A lone tyrosine, just past a run of prolines, marks one edge of the binding site on this target, an acetyltransferase from Actinomycetes. The site consists of a short helix and nearby loops.

The target sequence: MAGATPVNTEPAKADPEDVARKVAAAPGLKLPPPPSYDLQPDGRVANYRMQDMGLQRKLRNRIGQVLYNLIVTHIPFHFIRQGFLRLFGATIGGNSCIMLGTTILDIEFLTVGDNTSIGSRCLLDARAGLYIGNDVTIASDVQIIGGGHDVNHPDFLPVPIPTVVSDYAWIASRAMVLPSLIGRGGVVAAQAVVTKDIGTCEIVGGVPAKVIGKRDPEALKYTGGYRPLFC

The starting design, a helical minibinder of 89 residues: SIDEELRELEREYMDRVREKYRELSGKDPELALEVVMEILEELVEKLLKIAKETDDAQENQKALRLFARMRNLYAKAFKRYERYRAKKS

The predicted pose of the binder on its target:
């Protein structure tokens, strides 16, 4: 029995069709360089690099992230916080706000559209690319988790999986969003855990989240945006 | 080799991008961005096909590495294109 079934030693293969769907839905989505691998003669991974980019860019990105998450996110003026994020490579549209205490992983690969409000104490993990569209409302304490791992790979290799939150989405307090495409007008109920893509105007809830309703697509004509001082 | 194939694709398409951008950007910058986006879209579609058709994980990752770079260039062009569109509305 043992030794009759070879262990899979090949590096993880990314899913090009998932990436294609997400870039089609989000033309502004930015993608980090994928991992690269050095292989041993037997096919096992000897070394890997998560984001294969030059040392200067890597250092800049890490310094910006550390300074934002430890200091700048606590400055109570959105134009200072967002100016800093733009300086370090984030794309943030007009009339949008990322509120106090929200932390960001990999600022360069974060895109936020126009008229979007992101609440306090969120986690925005852009290490595999994160696009948040226009007129999106994200409540407080939301976690958007990037990437993943091939749990069946003997080296537990990372598989970067981008996340898209399409226009008019509403993500309620304390929800957790794993890498997925949240369709236009999609709604994530409070404390839900999103593990799969959400269709246009679907309302999901629970752990794991399931469809619990539908939103009227004709309601998606408002202009979002909420930019309080001292938040 | 896959390395040579990807390098040649990048060279071919980036030469087209630079030539069209140089030709058009001074006269009609919105059209210049539209043309650049069309060329890059063609390239990224080819790269996704290569990534989908290979059974080798390293070839998949190499194709997706170039795809990510070209896609990010597309996103940059799209951001600029959107600014022109917003000014017209």

All structures and binding outcomes here are computed, and none is measured. Each mutant is compared with its parent, the best design up to that point.

Is binding to the target enhanced by K52F? No, it is predicted to be essentially unaltered. K52, on binder helix 2, forms a salt bridge with target E17, whereas phenylalanine rests against target P16 and E17. The new packing may offset the lost charge pair. Binder A57 also loses touch with target P11, and the parent stays.

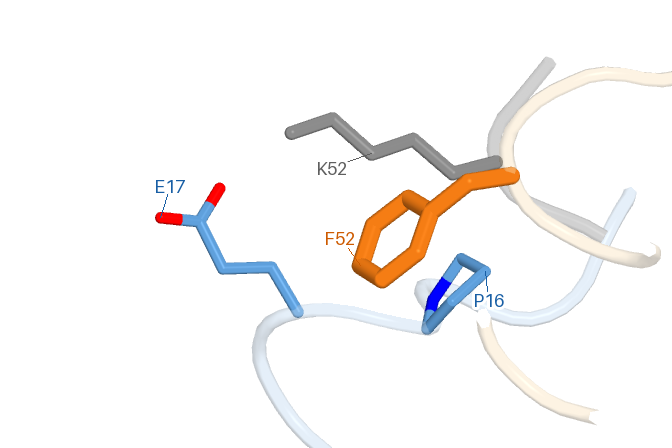
K52F beside target P16 and E17, with the old side chain gray, the new one orange and target residues blue. Here and below, any dashes link polar atoms that lie close in one sampled model; the text counts only contacts that most of the models share.

Do R71F and A75M together damage the interface? Yes, predicted binding suffers greatly. On the parent's helix 3, R71 lies against target V23 and P27 and hydrogen-bonds to the backbone of A26 and P27, while binder A75 touches target G28. The mutant cannot be placed reliably, and neither mutation can be blamed alone.

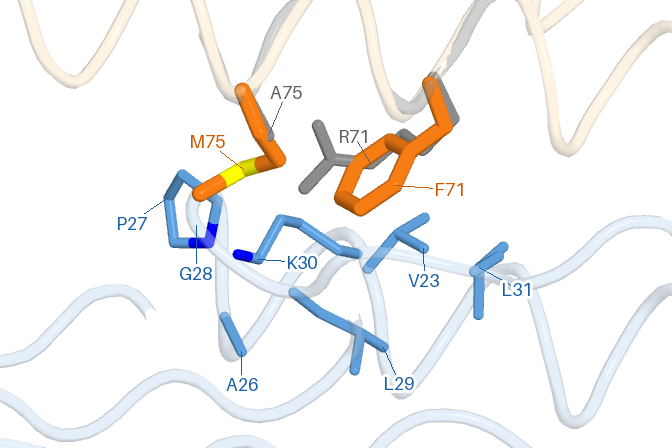
R71F and A75M laid onto the parent's pose, near target V23 and A26 through L31.

What does R71Y do to complex formation? Complex formation is predicted to be favoured. Tyrosine gives up the arginine's hydrogen bonds and settles against target V23 and A24, a nonpolar patch that plausibly suits a ring. Binder A51 and K52 gain backbone hydrogen bonds to target K13, while binder A57 leaves target P11. R71Y is carried forward.

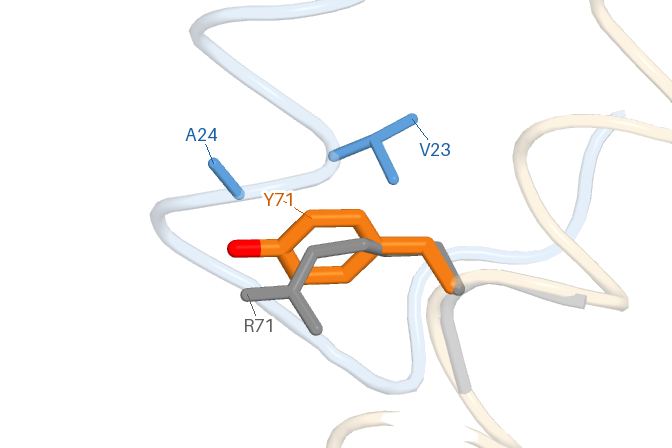
R71Y beside target V23 and A24, with the old binder laid onto the new pose.

How does binding shift, if at all, with D56F? It is predicted to shift sharply downward. D56, in the loop between binder helices 2 and 3, has no lasting contact with the target, and the mutant finds no dependable binding position. The contacts do not explain this loss.

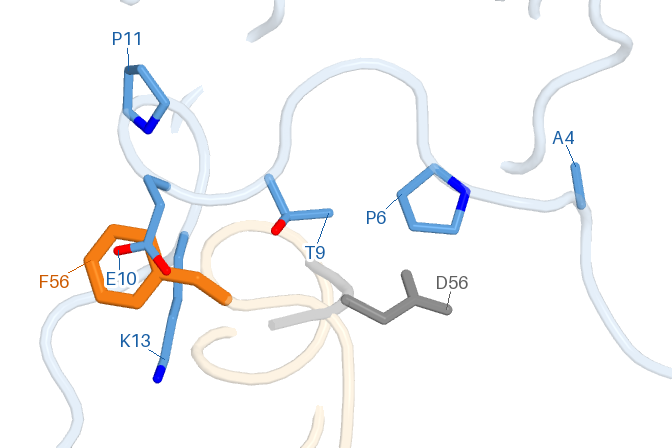
D56F laid onto the parent's pose, near target E10, P11 and K13.

Is binding enhanced by S1T with E53Y? No, it is predicted to be greatly diminished. S1, at the binder's amino terminus, makes no regular contact, and E53, ending helix 2, only grazes target K13. The modelled complex becomes uncertain, for reasons these sparse contacts do not reveal.

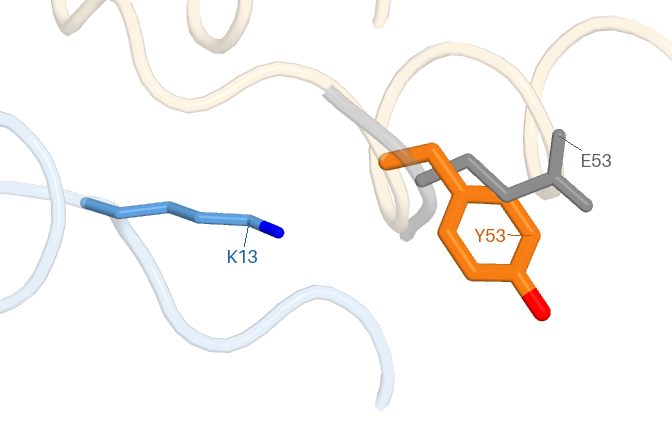
E53Y laid onto the parent's pose, beside target K13.

Does N60D harm the interface? Yes, binding is expected to suffer badly. N60, on binder helix 3, leans on target K13 and hydrogen-bonds to the backbone of A14. Aspartate has a similar shape but lacks the amide's hydrogen-bond donor, which may be why no convincing complex emerges.

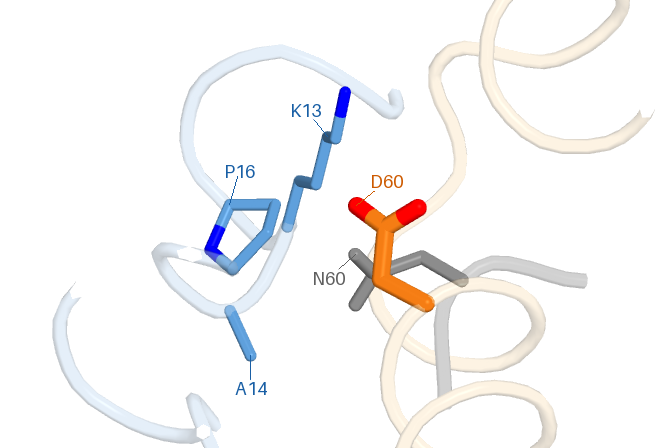
N60D laid onto the parent's pose, near target K13, A14 and P16.

What is the effect of R65P on complex formation? It is predicted to be strongly disfavoured. R65, on binder helix 3, touches target L31 and P33 and hydrogen-bonds to the L31 backbone, although it sits near the like charge of target R57. The mutant has no reliable placement, perhaps because proline both removes that reach and disrupts the helix.

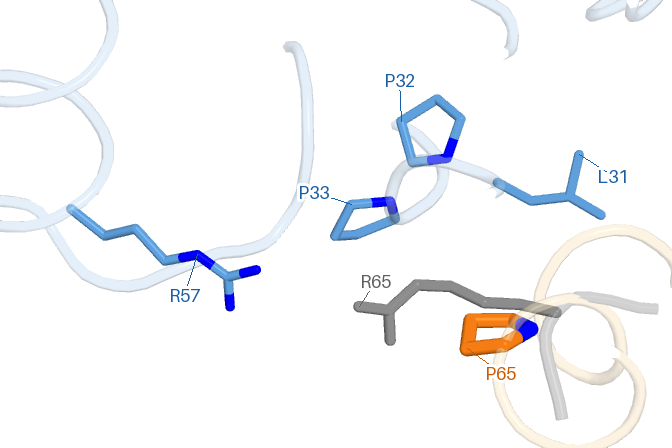
R65P laid onto the parent's pose, near target L31, P32, P33 and R57.

Which way, if any, does binding move with L48F and D56S? Predicted binding shifts upward. On binder helix 2, L48 touches target P16 and A20, and the larger phenylalanine reaches E17 as well. In the binder's loop, S56 just brushes target E10. Binder A57 regains target P11, while binder K52 loses its packing against target P16 and E17. Fuller coverage of the target helix may help, but neither mutation is tested alone. Both are carried forward.

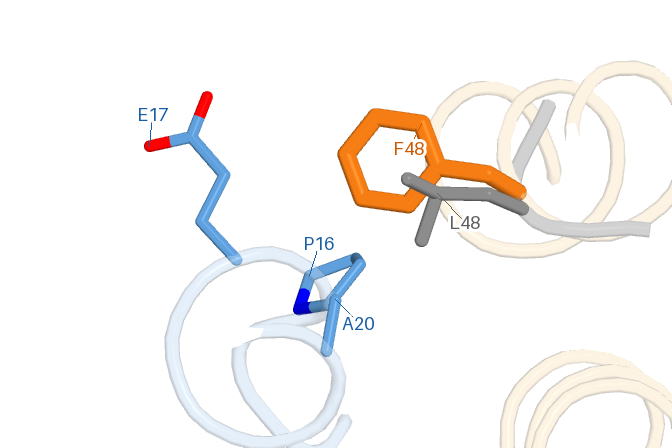
L48F beside target P16, E17 and A20.

Do F48Q and K52E enhance binding? No, they are predicted to diminish it severely, leaving no well-defined complex. In the parent, F48 covers target P16, E17 and A20, and binder K52 has a salt bridge to target E17 and a backbone hydrogen bond to K13. Glutamine puts a polar group on a largely nonpolar patch, and glutamate may repel target E17. Either could be responsible.

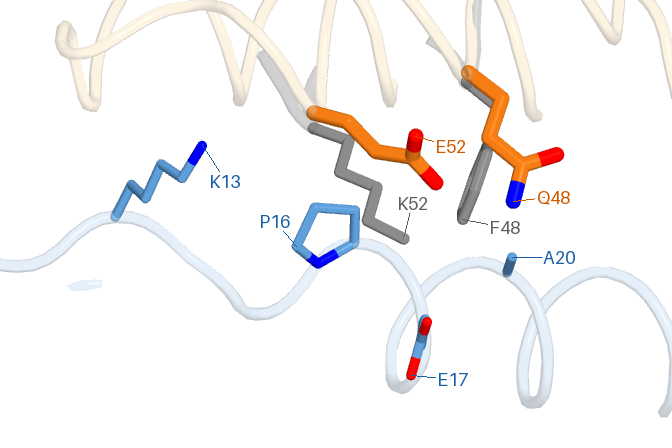
F48Q and K52E laid onto the parent's pose, near target K13, P16, E17 and A20.

Does T54D damage the interface? Yes, modelled binding suffers heavily. T54, in the binder's loop, makes a backbone hydrogen bond to target K13, and the mutant's position on the target is unresolved. Aspartate has the same backbone atoms, so the effect may be indirect, through the shape of the loop.

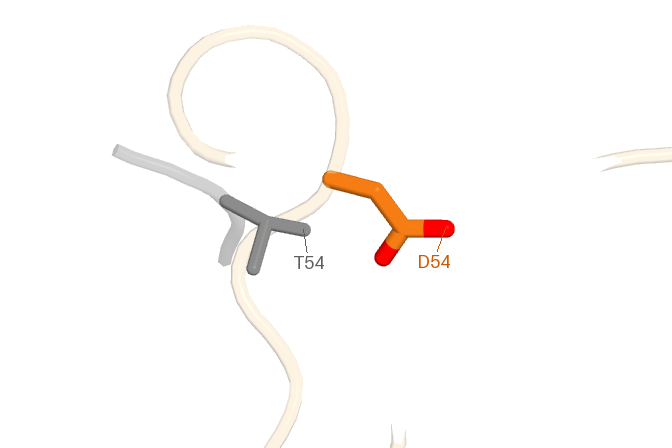
T54D laid onto the parent's pose, with no target residue close enough to draw.

How does complex formation fare with Q58Y and L64F? It is predicted to be heavily disfavoured, with no trustworthy arrangement of the partners. On the parent's helix 3, Q58 rests on target Y37 and hydrogen-bonds to its backbone, while binder L64 fits against target P16 and V19. Larger rings might crowd either spot, but their effects cannot be separated here.

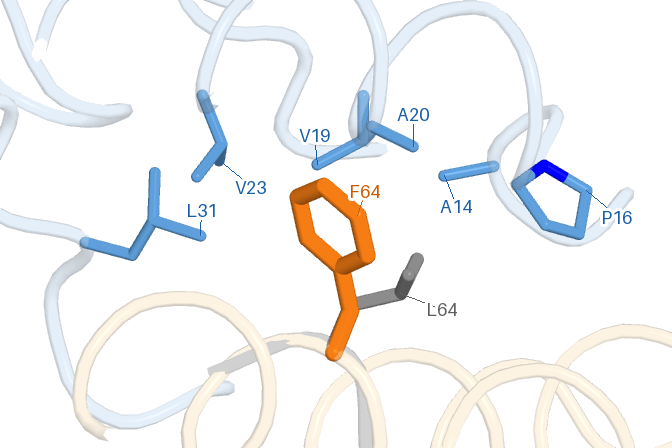
L64F laid onto the parent's pose, near target A14, P16, V19 and L31.

How does binding shift, if at all, with R65Y? It is computed to shift upward. Tyrosine loses the arginine's hydrogen bond to target L31 but extends its packing from L31 and P33 to P32 and P34. Aromatic rings stack well on prolines, and removing a positive charge near target R57 may also help. Binder N72 gains a hydrogen bond to the backbone of target L29, while binder A51 loses its bond to target K13. This mutant becomes the parent.

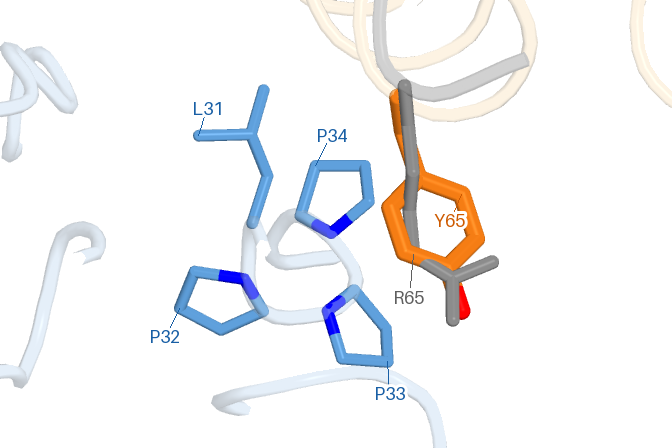
R65Y beside target L31, P32, P33 and P34.

Is binding enhanced by A51F? No, it is predicted to be far weaker. On binder helix 2, A51 touches target P16, and phenylalanine adds A20. However, binder F48 loses target P16 and E17, and binder K52 loses its backbone bond to target K13. The ring seems to gain its place by displacing its neighbours.

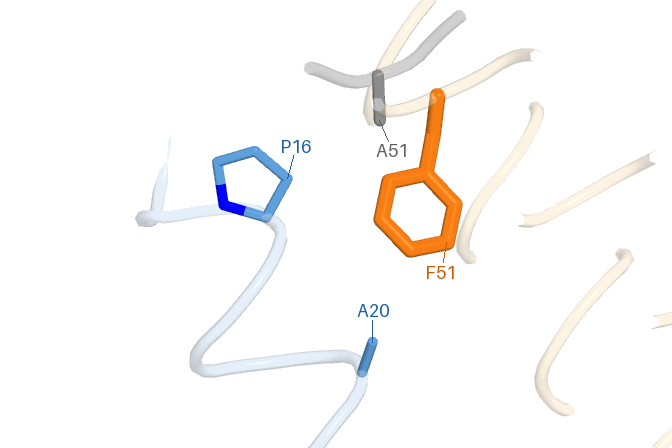
A51F beside target P16 and A20.

Does N72H hurt the interface? No, predicted binding holds. N72, on binder helix 3, hydrogen-bonds to the target backbone at G28 and L29, and histidine bonds at P27 instead. Binder Q61 also picks up target P35. The exchange appears roughly even, and the parent keeps N72.

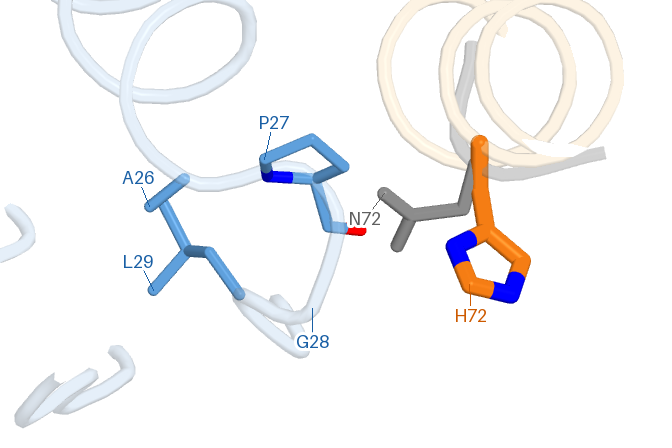
N72H beside target A26, P27, G28 and L29.

What does Q58F do to complex formation? Complex formation is predicted to be disfavoured. Phenylalanine still touches target Y37 and reaches E10 and P11, but it cannot make the glutamine's hydrogen bond to the Y37 backbone. That bond may be worth more than the added packing.

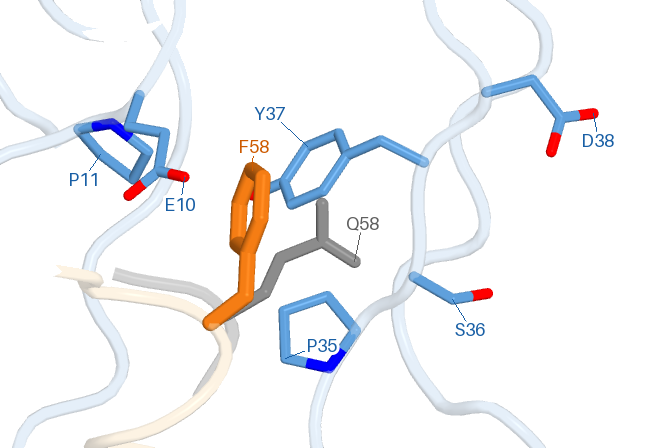
Q58F near target E10, P11 and Y37.

Does binding shift with K52I and K62L? It is predicted to stay about level. Isoleucine trades the lysine's bonds to target K13 and E17 for contact with P16. On binder helix 3, leucine touches target P34, as K62 does. Binder R7 gains a salt bridge, and binder Y65 a hydrogen bond, to target D52. Gains and losses may cancel, and neither mutation is kept.

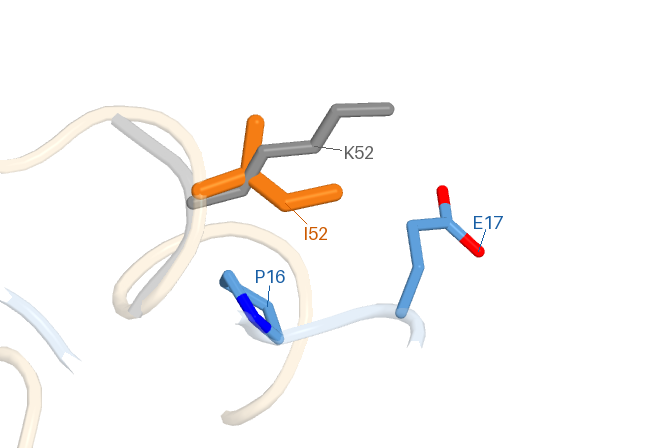
K52I beside target P16 and E17.

The best design overall carries L48F, D56S, R65Y and R71Y. It is predicted to bind far better than the starting design, with a confidently modelled interface.

Its sequence: SIDEELRELEREYMDRVREKYRELSGKDPELALEVVMEILEELVEKLFKIAKETDSAQENQKALYLFARMYNLYAKAFKRYERYRAKKS

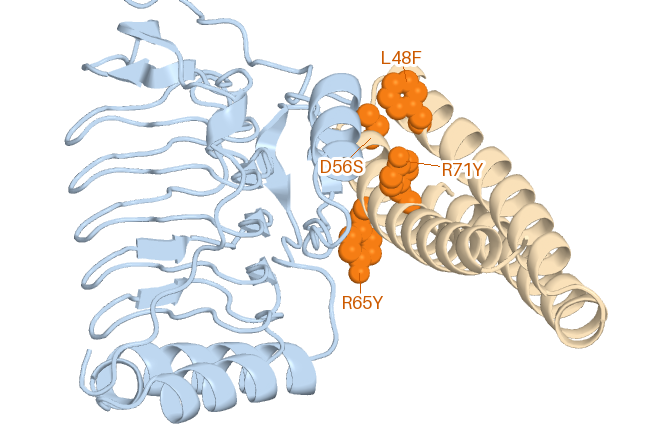
The final complex, with the target pale blue, the binder pale orange and side chains that differ from the start as orange spheres.

For this target, the predictions favour aromatic side chains on particular nonpolar patches: binder Y65 along target L31 to P34, binder Y71 against target V23 and A24, and binder F48 over target P16, E17 and A20, though F48 is introduced only alongside S56. They also favour neutral amides that bond to the target's backbone, with binder N60 reaching target A14 and binder Q58 reaching target Y37. The binder does best with a small residue at 51 and with T54 and S56 in its loop, while its positions 52, 62 and 72 tolerate some change.

Extra contact alone does not ensure better predicted binding. The models argue against phenylalanine at binder positions 51, 56 and 58, aspartate at 54 and 60, and proline at 65, within the helix that carries most of the interface.